The target is a bacterial 4a-hydroxytetrahydrobiopterin dehydratase.

Target sequence: MWKEEDNRLKRTFKFNDFQEAFAFMTRVAFLAESHNHHPNWSNVYNTVIIELTTHDTGNLITEKDRKLAAAIDAI

Starting antibody Fv, numbered sequentially along each chain (H: marks heavy, L: marks light, and target residues have no prefix): VH: EVQLQQSGPELVKPGASVKMSCKASGYDLDMYIMHWVKQKPGQGLEWIGFILSLTDTAKYNEKFKGKATLTSDKSSSTAYMELSSLTSKDSAVYYCARGSGTGQYLDYWGQGTTLTVSS VL: DVLMTQTPLSLPVSLGDQASISCRSSQSVLDYDGDNLLEWYLQKPGQSPKLLIYKASDRFSGVPDRFSGSGSGTDFTLKISRVEAEDLGVYYCFQSLQRPYTFGGGTKLEIK

The two are predicted to dock like this:
């Protein structure tokens, strides 16, 4: 579930292994590029942490963040 | 005032197909995943699948793959479900329901579409 | 698949009684951010289901505070502190952690 913290949407994803985590990140990368909206994210082994905010609004949550979150949830 | 308005009841013969609709108002269809749920008479609820209009992405419960097809039309703010090769086991009330923006709990539900498949 | 088991199947009550409904999942519904992705819905006769509780314990907008949810992991409880006539119907638990999302079999709250 996405949490609204510090004016951003944050969610943690966990996978069976790195290969599954990287495949997921690749899908997110294509979604981010097609939306022209990119996450702040990190990966350690099977764990991916995604944070979404809109930089040009002073780092507030916007419709761009919510749309990308919905697209990620549908992967 | 989020509202989901579903199409009216359907009476169909076995072997046919039916396409039912769920018109969304009060929000942007691209921002929320739309879910579909089956309820057979006198029985509980069963998750069919969902669709996100923004990416035209549909995901299905394995039990409904090949039976249900989920589509949407953003210009009319409408989601659709088509059921194929109908049998009496498909007679049920079918709901559309909106997933929340932060998780997939179903915050608003349509009124349901009753499907009756009779020989 | 995550199997959701509700007890009891039928719960007869008098108005004003406390009611307690149990839901058990075959696997943990706790996500990696510490949220229990378990919901409670009420379906009144002739109506569509309505959301009461999400994240196991959070009341949805407009839901009276006589409804409370508790539990974690695999064991969850919905309590109604003072049952009113408008509370009658079938209660379903639902897990939204992993696909396919699954409902419990339902608990019918009815008058003795």

All structures here are models of the target–binder complex, and every binding outcome is a prediction drawn from them, not a measurement.

## Design 1

H:I33M, H:F50V, L:D33Y and L:R99N were combined. H:I33 had rested against D73 and A74, H:F50 against A74, and L:R99 had only grazed D73 to I75. L:D33 had hydrogen-bonded to K3 and T12. The design underperformed badly in silico and could not be placed reliably. Tyrosine probably could not reproduce the aspartate's close polar contacts, although any of the substitutions could have been responsible.

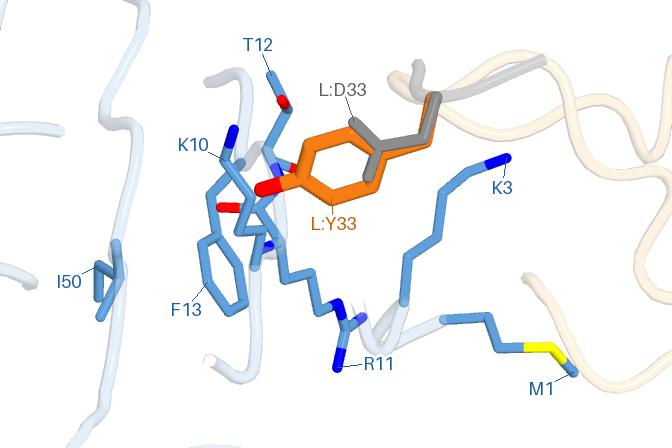
L:D33Y is overlaid on the parent's pose near K3 and T12, with the old side chain gray, the new one orange and target residues blue. The close-ups each come from a single predicted structure, whose polar contacts are dashed; the text follows the consensus of the predictions, so the two can differ.

## Design 2

This design carried H:M31L, H:L52D, H:T102A and L:L37H. The original residues had touched, respectively, E63, R66 and K67; A70, A71 and A74; W2; and M1. The predicted effect was strongly negative, and no dependable complex emerged. One plausible cause was H:L52D, which put a charge where leucine had covered a nonpolar patch of alanines.

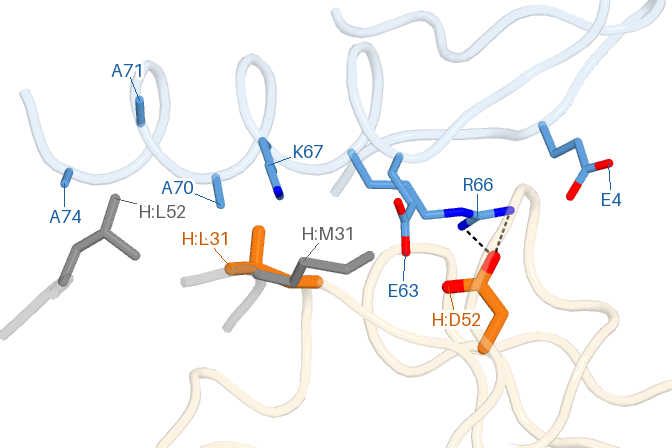
H:M31L and H:L52D are shown with E63, R66, K67, A70, A71 and A74.

## Design 3

H:F50Y and H:L54E, both in CDR-H2, were joined by L:D33N. H:F50 had contacted A74, H:L54 had lain against H35 and K67, and L:D33 had engaged K3 and T12. By the model, this design was less likely to bind. H:Y50 added a hydrogen bond to the D73 backbone, and L:N33 added one to the M1 backbone. H:E54 hydrogen-bonded to H35 but left K67. The new polar bonds may not have repaid the loss of nonpolar packing or of the aspartate's charge.

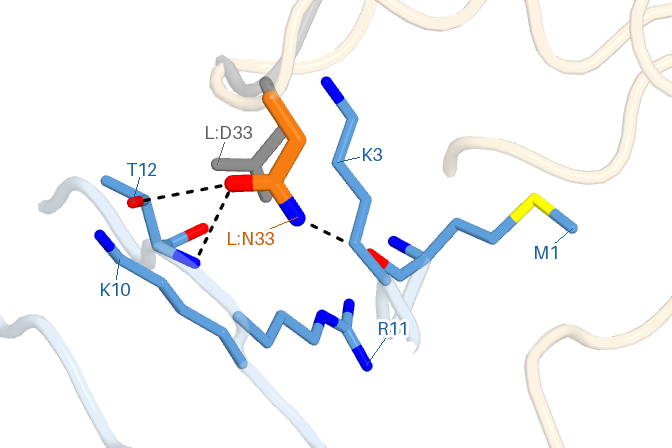
L:D33N is shown with M1, K3, K10, R11 and T12.

## Design 4

H:L54I altered only the branching of the side chain that met H35 and K67. It underperformed the parent sequence by a wide margin in silico. The model settled on no trustworthy arrangement, so there were no contacts to explain why such a small change cost so much in this background.

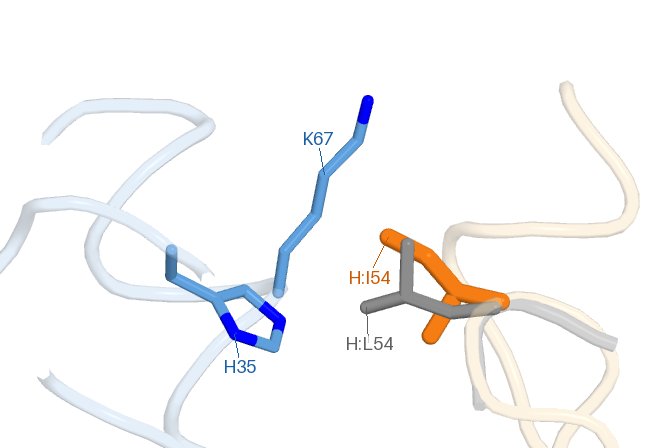
H:L54I is superimposed on the parent's pose beside H35 and K67.

## Design 5

H:L54R replaced the same leucine, next to H35 and K67, with a long cationic residue. Binding became much less likely by the model, and the pose was uncertain. Repulsion from K67 may have contributed, though the neutral isoleucine had also fared poorly.

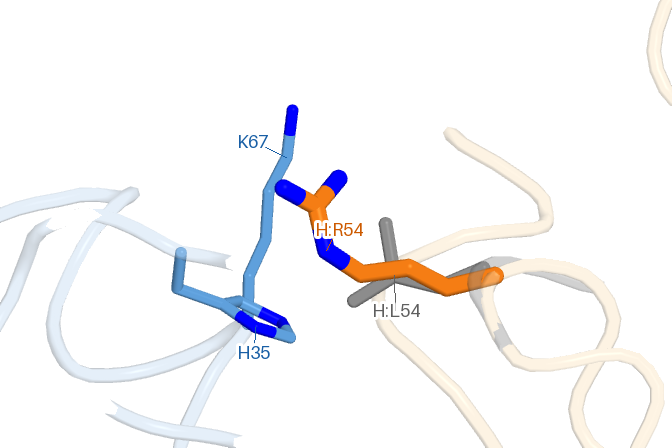
H:L54R is shown with H35 and K67.

## Design 6

The substitutions were H:I33P, L:Y32D and L:L37A. H:I33 had contacted D73 and A74, L:Y32 had lain along T12 and K14, and L:L37 had touched M1. Together they had a large negative predicted effect and left no credible pose. Proline restricts the backbone and removes its amide hydrogen, so it could have distorted CDR-H1, but it was not tested alone.

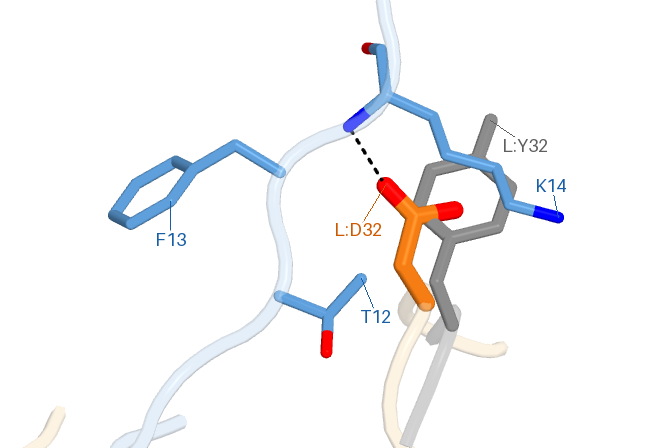
L:Y32D is shown with T12, F13 and K14.

## Design 7

H:G101W put the largest side chain on a CDR-H3 glycine that had just brushed W2. The design fell far below the parent sequence in silico, without a reliable placement. The loop may have needed glycine's flexibility or lacked room for an indole ring.

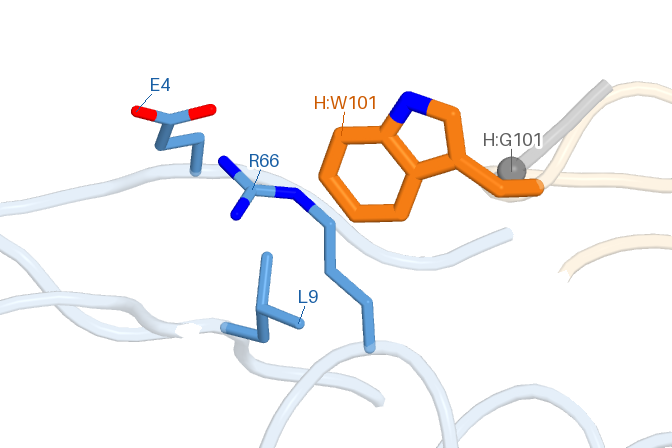
H:G101W is shown with E4, L9 and R66.

## Design 8

H:M31Y replaced the CDR-H1 methionine that had stretched across the helical residues E63, R66 and K67. The model judged it far less likely to bind and could not position it with confidence. A rigid ring probably fitted among these long, charged side chains less well than a flexible chain did.

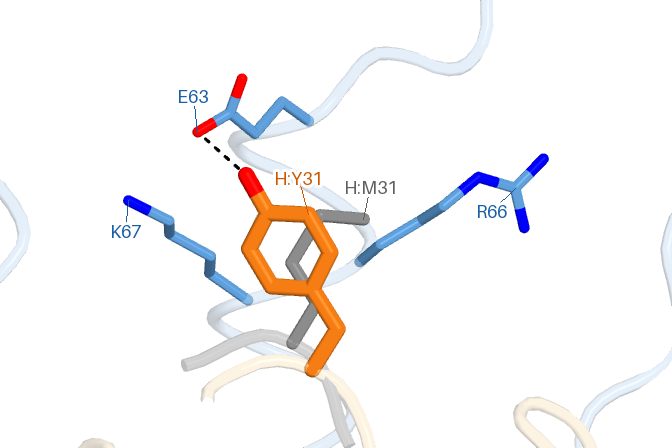
H:M31Y is shown with E63, R66 and K67.

## Design 9

H:M31R, H:L52N and L:D33F changed the residues facing, in turn, E63, R66 and K67; the alanine patch; and K3 and T12. The predicted effect was sharply negative, with the complex left unresolved. Each was a possible cause: arginine brought positive charge toward R66 and K67, asparagine made a nonpolar contact polar, and phenylalanine offered no side-chain hydrogen bond to T12.

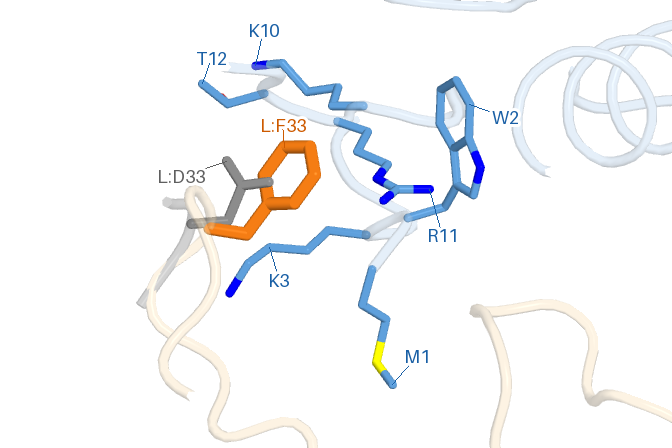
L:D33F is laid onto the parent's pose near M1, K3 and T12.

## Design 10

H:L54V shortened the side chain that had contacted H35 and K67. In silico it underperformed heavily and gave no convincing complex. Reduced reach was a possible factor, but the similar result with isoleucine suggested that the starting design was sensitive to even modest changes here.

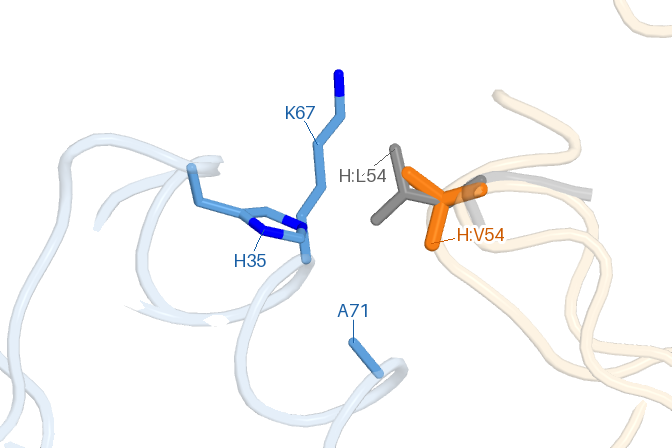
H:L54V is overlaid on the parent's pose with H35, K67 and A71.

## Design 11

This design combined H:D30E, H:M31D, H:T102I and L:S96L. H:D30 had grazed K67, H:M31 had spanned E63, R66 and K67, and H:T102 had contacted W2, partly through a backbone hydrogen bond. L:S96 had no lasting target contact. The design was much less likely to bind, by the model, and its placement was unreliable. The short aspartate may have sat too near E63, though the substitutions could not be separated.

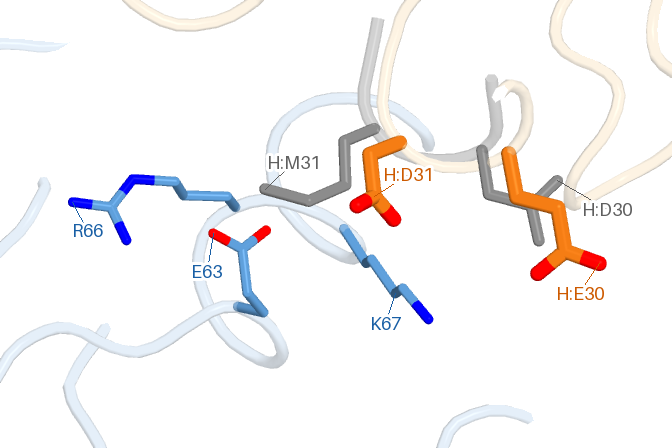
H:M31D and H:D30E are shown with E63, R66 and K67.

## Design 12

L:D35Q neutralized a CDR-L1 aspartate that had formed a salt bridge with K3. It outperformed the starting design in silico and became the parent sequence. L:Q35 lay against K3 and hydrogen-bonded to the M1 backbone, while H:T102 gained contact with M1. The longer amide, which can donate as well as accept hydrogen bonds, apparently served the N-terminus better than the ion pair had.

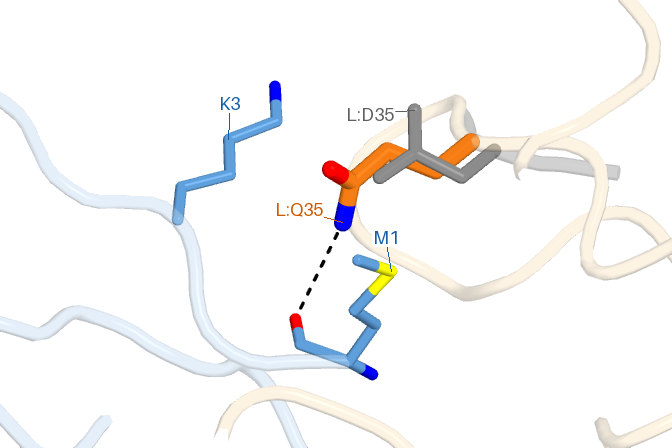
L:D35Q is shown with M1 and K3.

## Design 13

H:M31E, H:L54I, L:Y32D and L:L37A were added together. The old residues had contacted, respectively, E63, R66 and K67; H35 and K67; T12 and K14; and M1. The predicted effect was positive, and all were carried into the new parent sequence.

H:E31 kept the methionine's contacts and added a salt bridge with R66, while H:I54 still met H35 and K67. L:D32 lay along T12 to K14 and hydrogen-bonded to the K14 backbone. H:D30 gained contact with K67. In exchange, L:A37 hardly reached M1, H:T102 and L:Y54 lost contact with it, and L:D33 lost its backbone hydrogen bond to K3.

The new polar contacts plausibly drove the gain, but no substitution was isolated. H:L54I, L:Y32D and L:L37A had all appeared in much poorer designs, so their effects probably depended on the surrounding sequence.

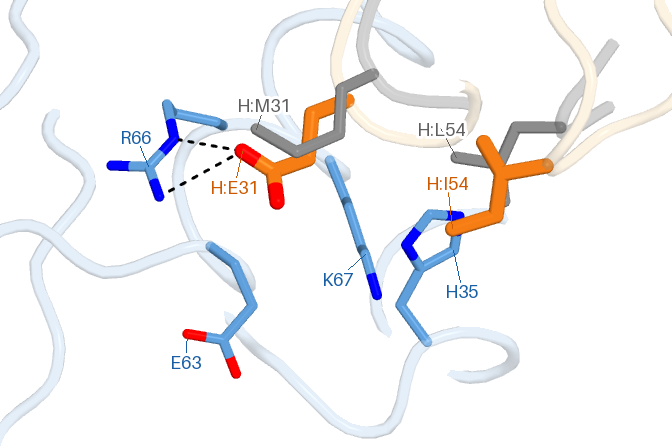
H:M31E and H:L54I are shown with H35, E63, R66 and K67.

## Design 14

L:N36S shrank a CDR-L1 residue that had only skimmed M1. The predicted effect was neutral, and the substitution was not kept. Serine remained just as peripheral, which probably explained the lack of change.

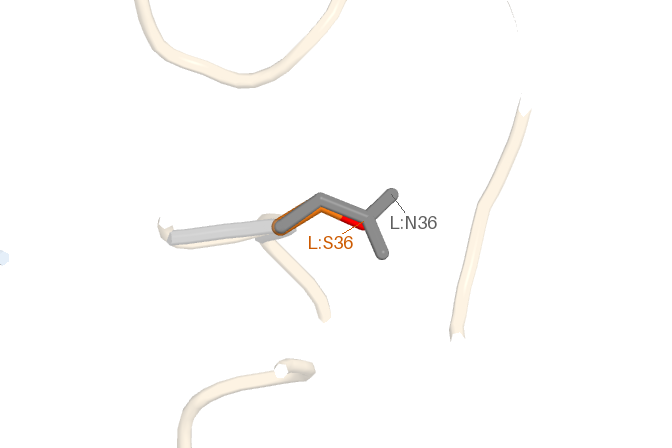
L:N36S is shown with no target residue close enough to be drawn.

## Design 15

H:L29F in CDR-H1 was combined with H:G99S and H:D107A in CDR-H3. None of the old residues had made a persistent target contact. The design was more likely to bind, by the model, and became the parent sequence. The new residues also stayed off the target, but H:Q104 gained a hydrogen bond to D73 and H:D30 lost contact with K67. The benefit was probably indirect, arising from the shape or support of the loops, and could not be assigned to one substitution.

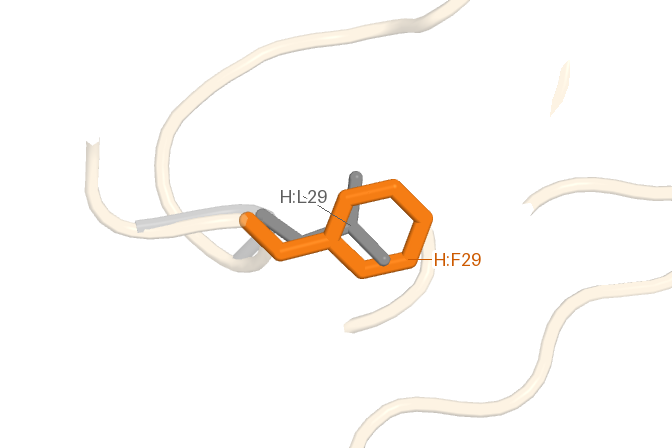
H:L29F is shown with no target residue within drawing range.

## Design 16

H:L52W enlarged the leucine that had covered A70, A71 and A74. It underperformed greatly in silico. Tryptophan kept A70 and A71 and reached H35, but both it and H:T57 lost A74. H:D30, H:E31 and H:I33 picked up packing with K67, R66 and A70, respectively. The bulky ring probably shifted the loop along the helix, at a cost those contacts did not offset.

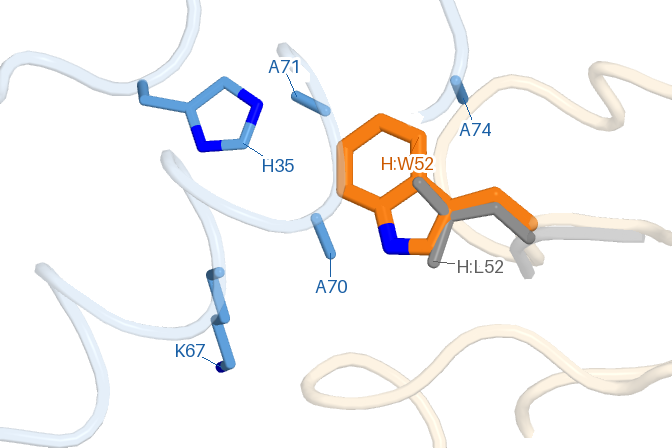
H:L52W is shown with H35, K67, A70, A71 and A74.

## Design 17

H:L52M put an unbranched residue of similar size over the same alanines. The predicted effect was large and negative. Methionine held A70 and A74 but missed A71, while H:I33 gained A70 and H:D30 gained K67. Hydrophobicity alone seemed insufficient, and leucine's compact, forked shape probably fitted this shallow patch better.

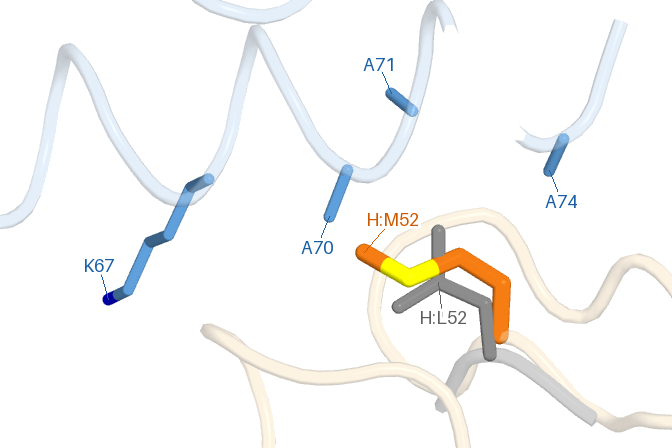
H:L52M is shown with K67, A70, A71 and A74.

## Design 18

H:E31D, H:I33T and H:Y105T each made a contact residue smaller. H:E31 had bridged to R66 and touched E63 and K67, H:I33 had met D73 and A74, and H:Y105 had rested on M1. The model found the design far less likely to bind. H:D31 kept K67 but lost the salt bridge and sat near the like-charged E63, as did H:D28. Neither threonine held a target contact, H:T57 left A74, and H:Q104 lost its bond to D73. The shorter side chains probably could not span the gaps.

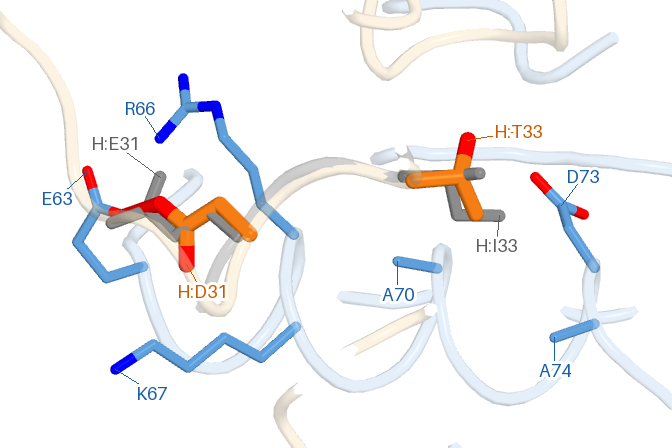
H:E31D and H:I33T are shown with E63, R66, K67, A70, D73 and A74.

## The final design

Design 15 was the best overall. It far outperformed the start in silico, and its interface was predicted with confidence. It carried H:L29F, H:M31E, H:L54I, H:G99S, H:D107A, L:Y32D, L:D35Q and L:L37A.

Final sequence: VH: EVQLQQSGPELVKPGASVKMSCKASGYDFDEYIMHWVKQKPGQGLEWIGFILSITDTAKYNEKFKGKATLTSDKSSSTAYMELSSLTSKDSAVYYCARSSGTGQYLAYWGQGTTLTVSS VL: DVLMTQTPLSLPVSLGDQASISCRSSQSVLDDDGQNALEWYLQKPGQSPKLLIYKASDRFSGVPDRFSGSGSGTDFTLKISRVEAEDLGVYYCFQSLQRPYTFGGGTKLEIK

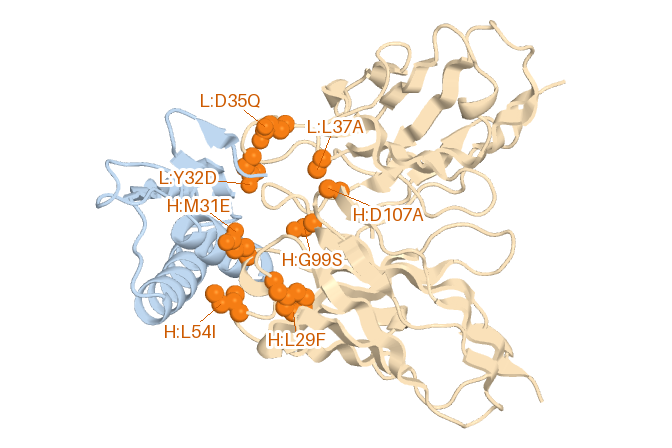
The final complex is shown with the target pale blue, the binder pale orange and the side chains that differ from the start as orange spheres.

## What the target wants

Along the C-terminal helix, the predictions favored acids facing the basic residues and nonpolar side chains over the alanines. H:D28 paired with K67, and H:E31 had the length to pair with R66, whereas aspartate at H:31 ended up near E63. Leucine at H:52 covered A70, A71 and A74, with H:I33, H:F50 and H:T57 surrounding A74. An aliphatic residue at H:54 lay against K67, although isoleucine worked only alongside other changes. H:Q104 hydrogen-bonded to D73, and L:R99 to the I75 backbone.

At the N-terminus and the neighboring strand, the predictions favored polar residues that could bond to exposed backbone: L:D31 and L:Q35 at M1, L:D33 at T12, and L:D32 at K14. H:T102 paired backbone to backbone with W2, while H:Y105 and L:K55 packed against M1. Positions that supported the heavy-chain loops also appeared to matter without touching the target.

The predictions disfavored every replacement tried at H:L52, tryptophan at H:101, tyrosine at H:31, and arginine or valine at H:54. Designs that replaced H:I33 or L:D33 also did worse, though always with other substitutions present. Matching a side chain's length and shape to its site appeared more useful than simply adding contacts.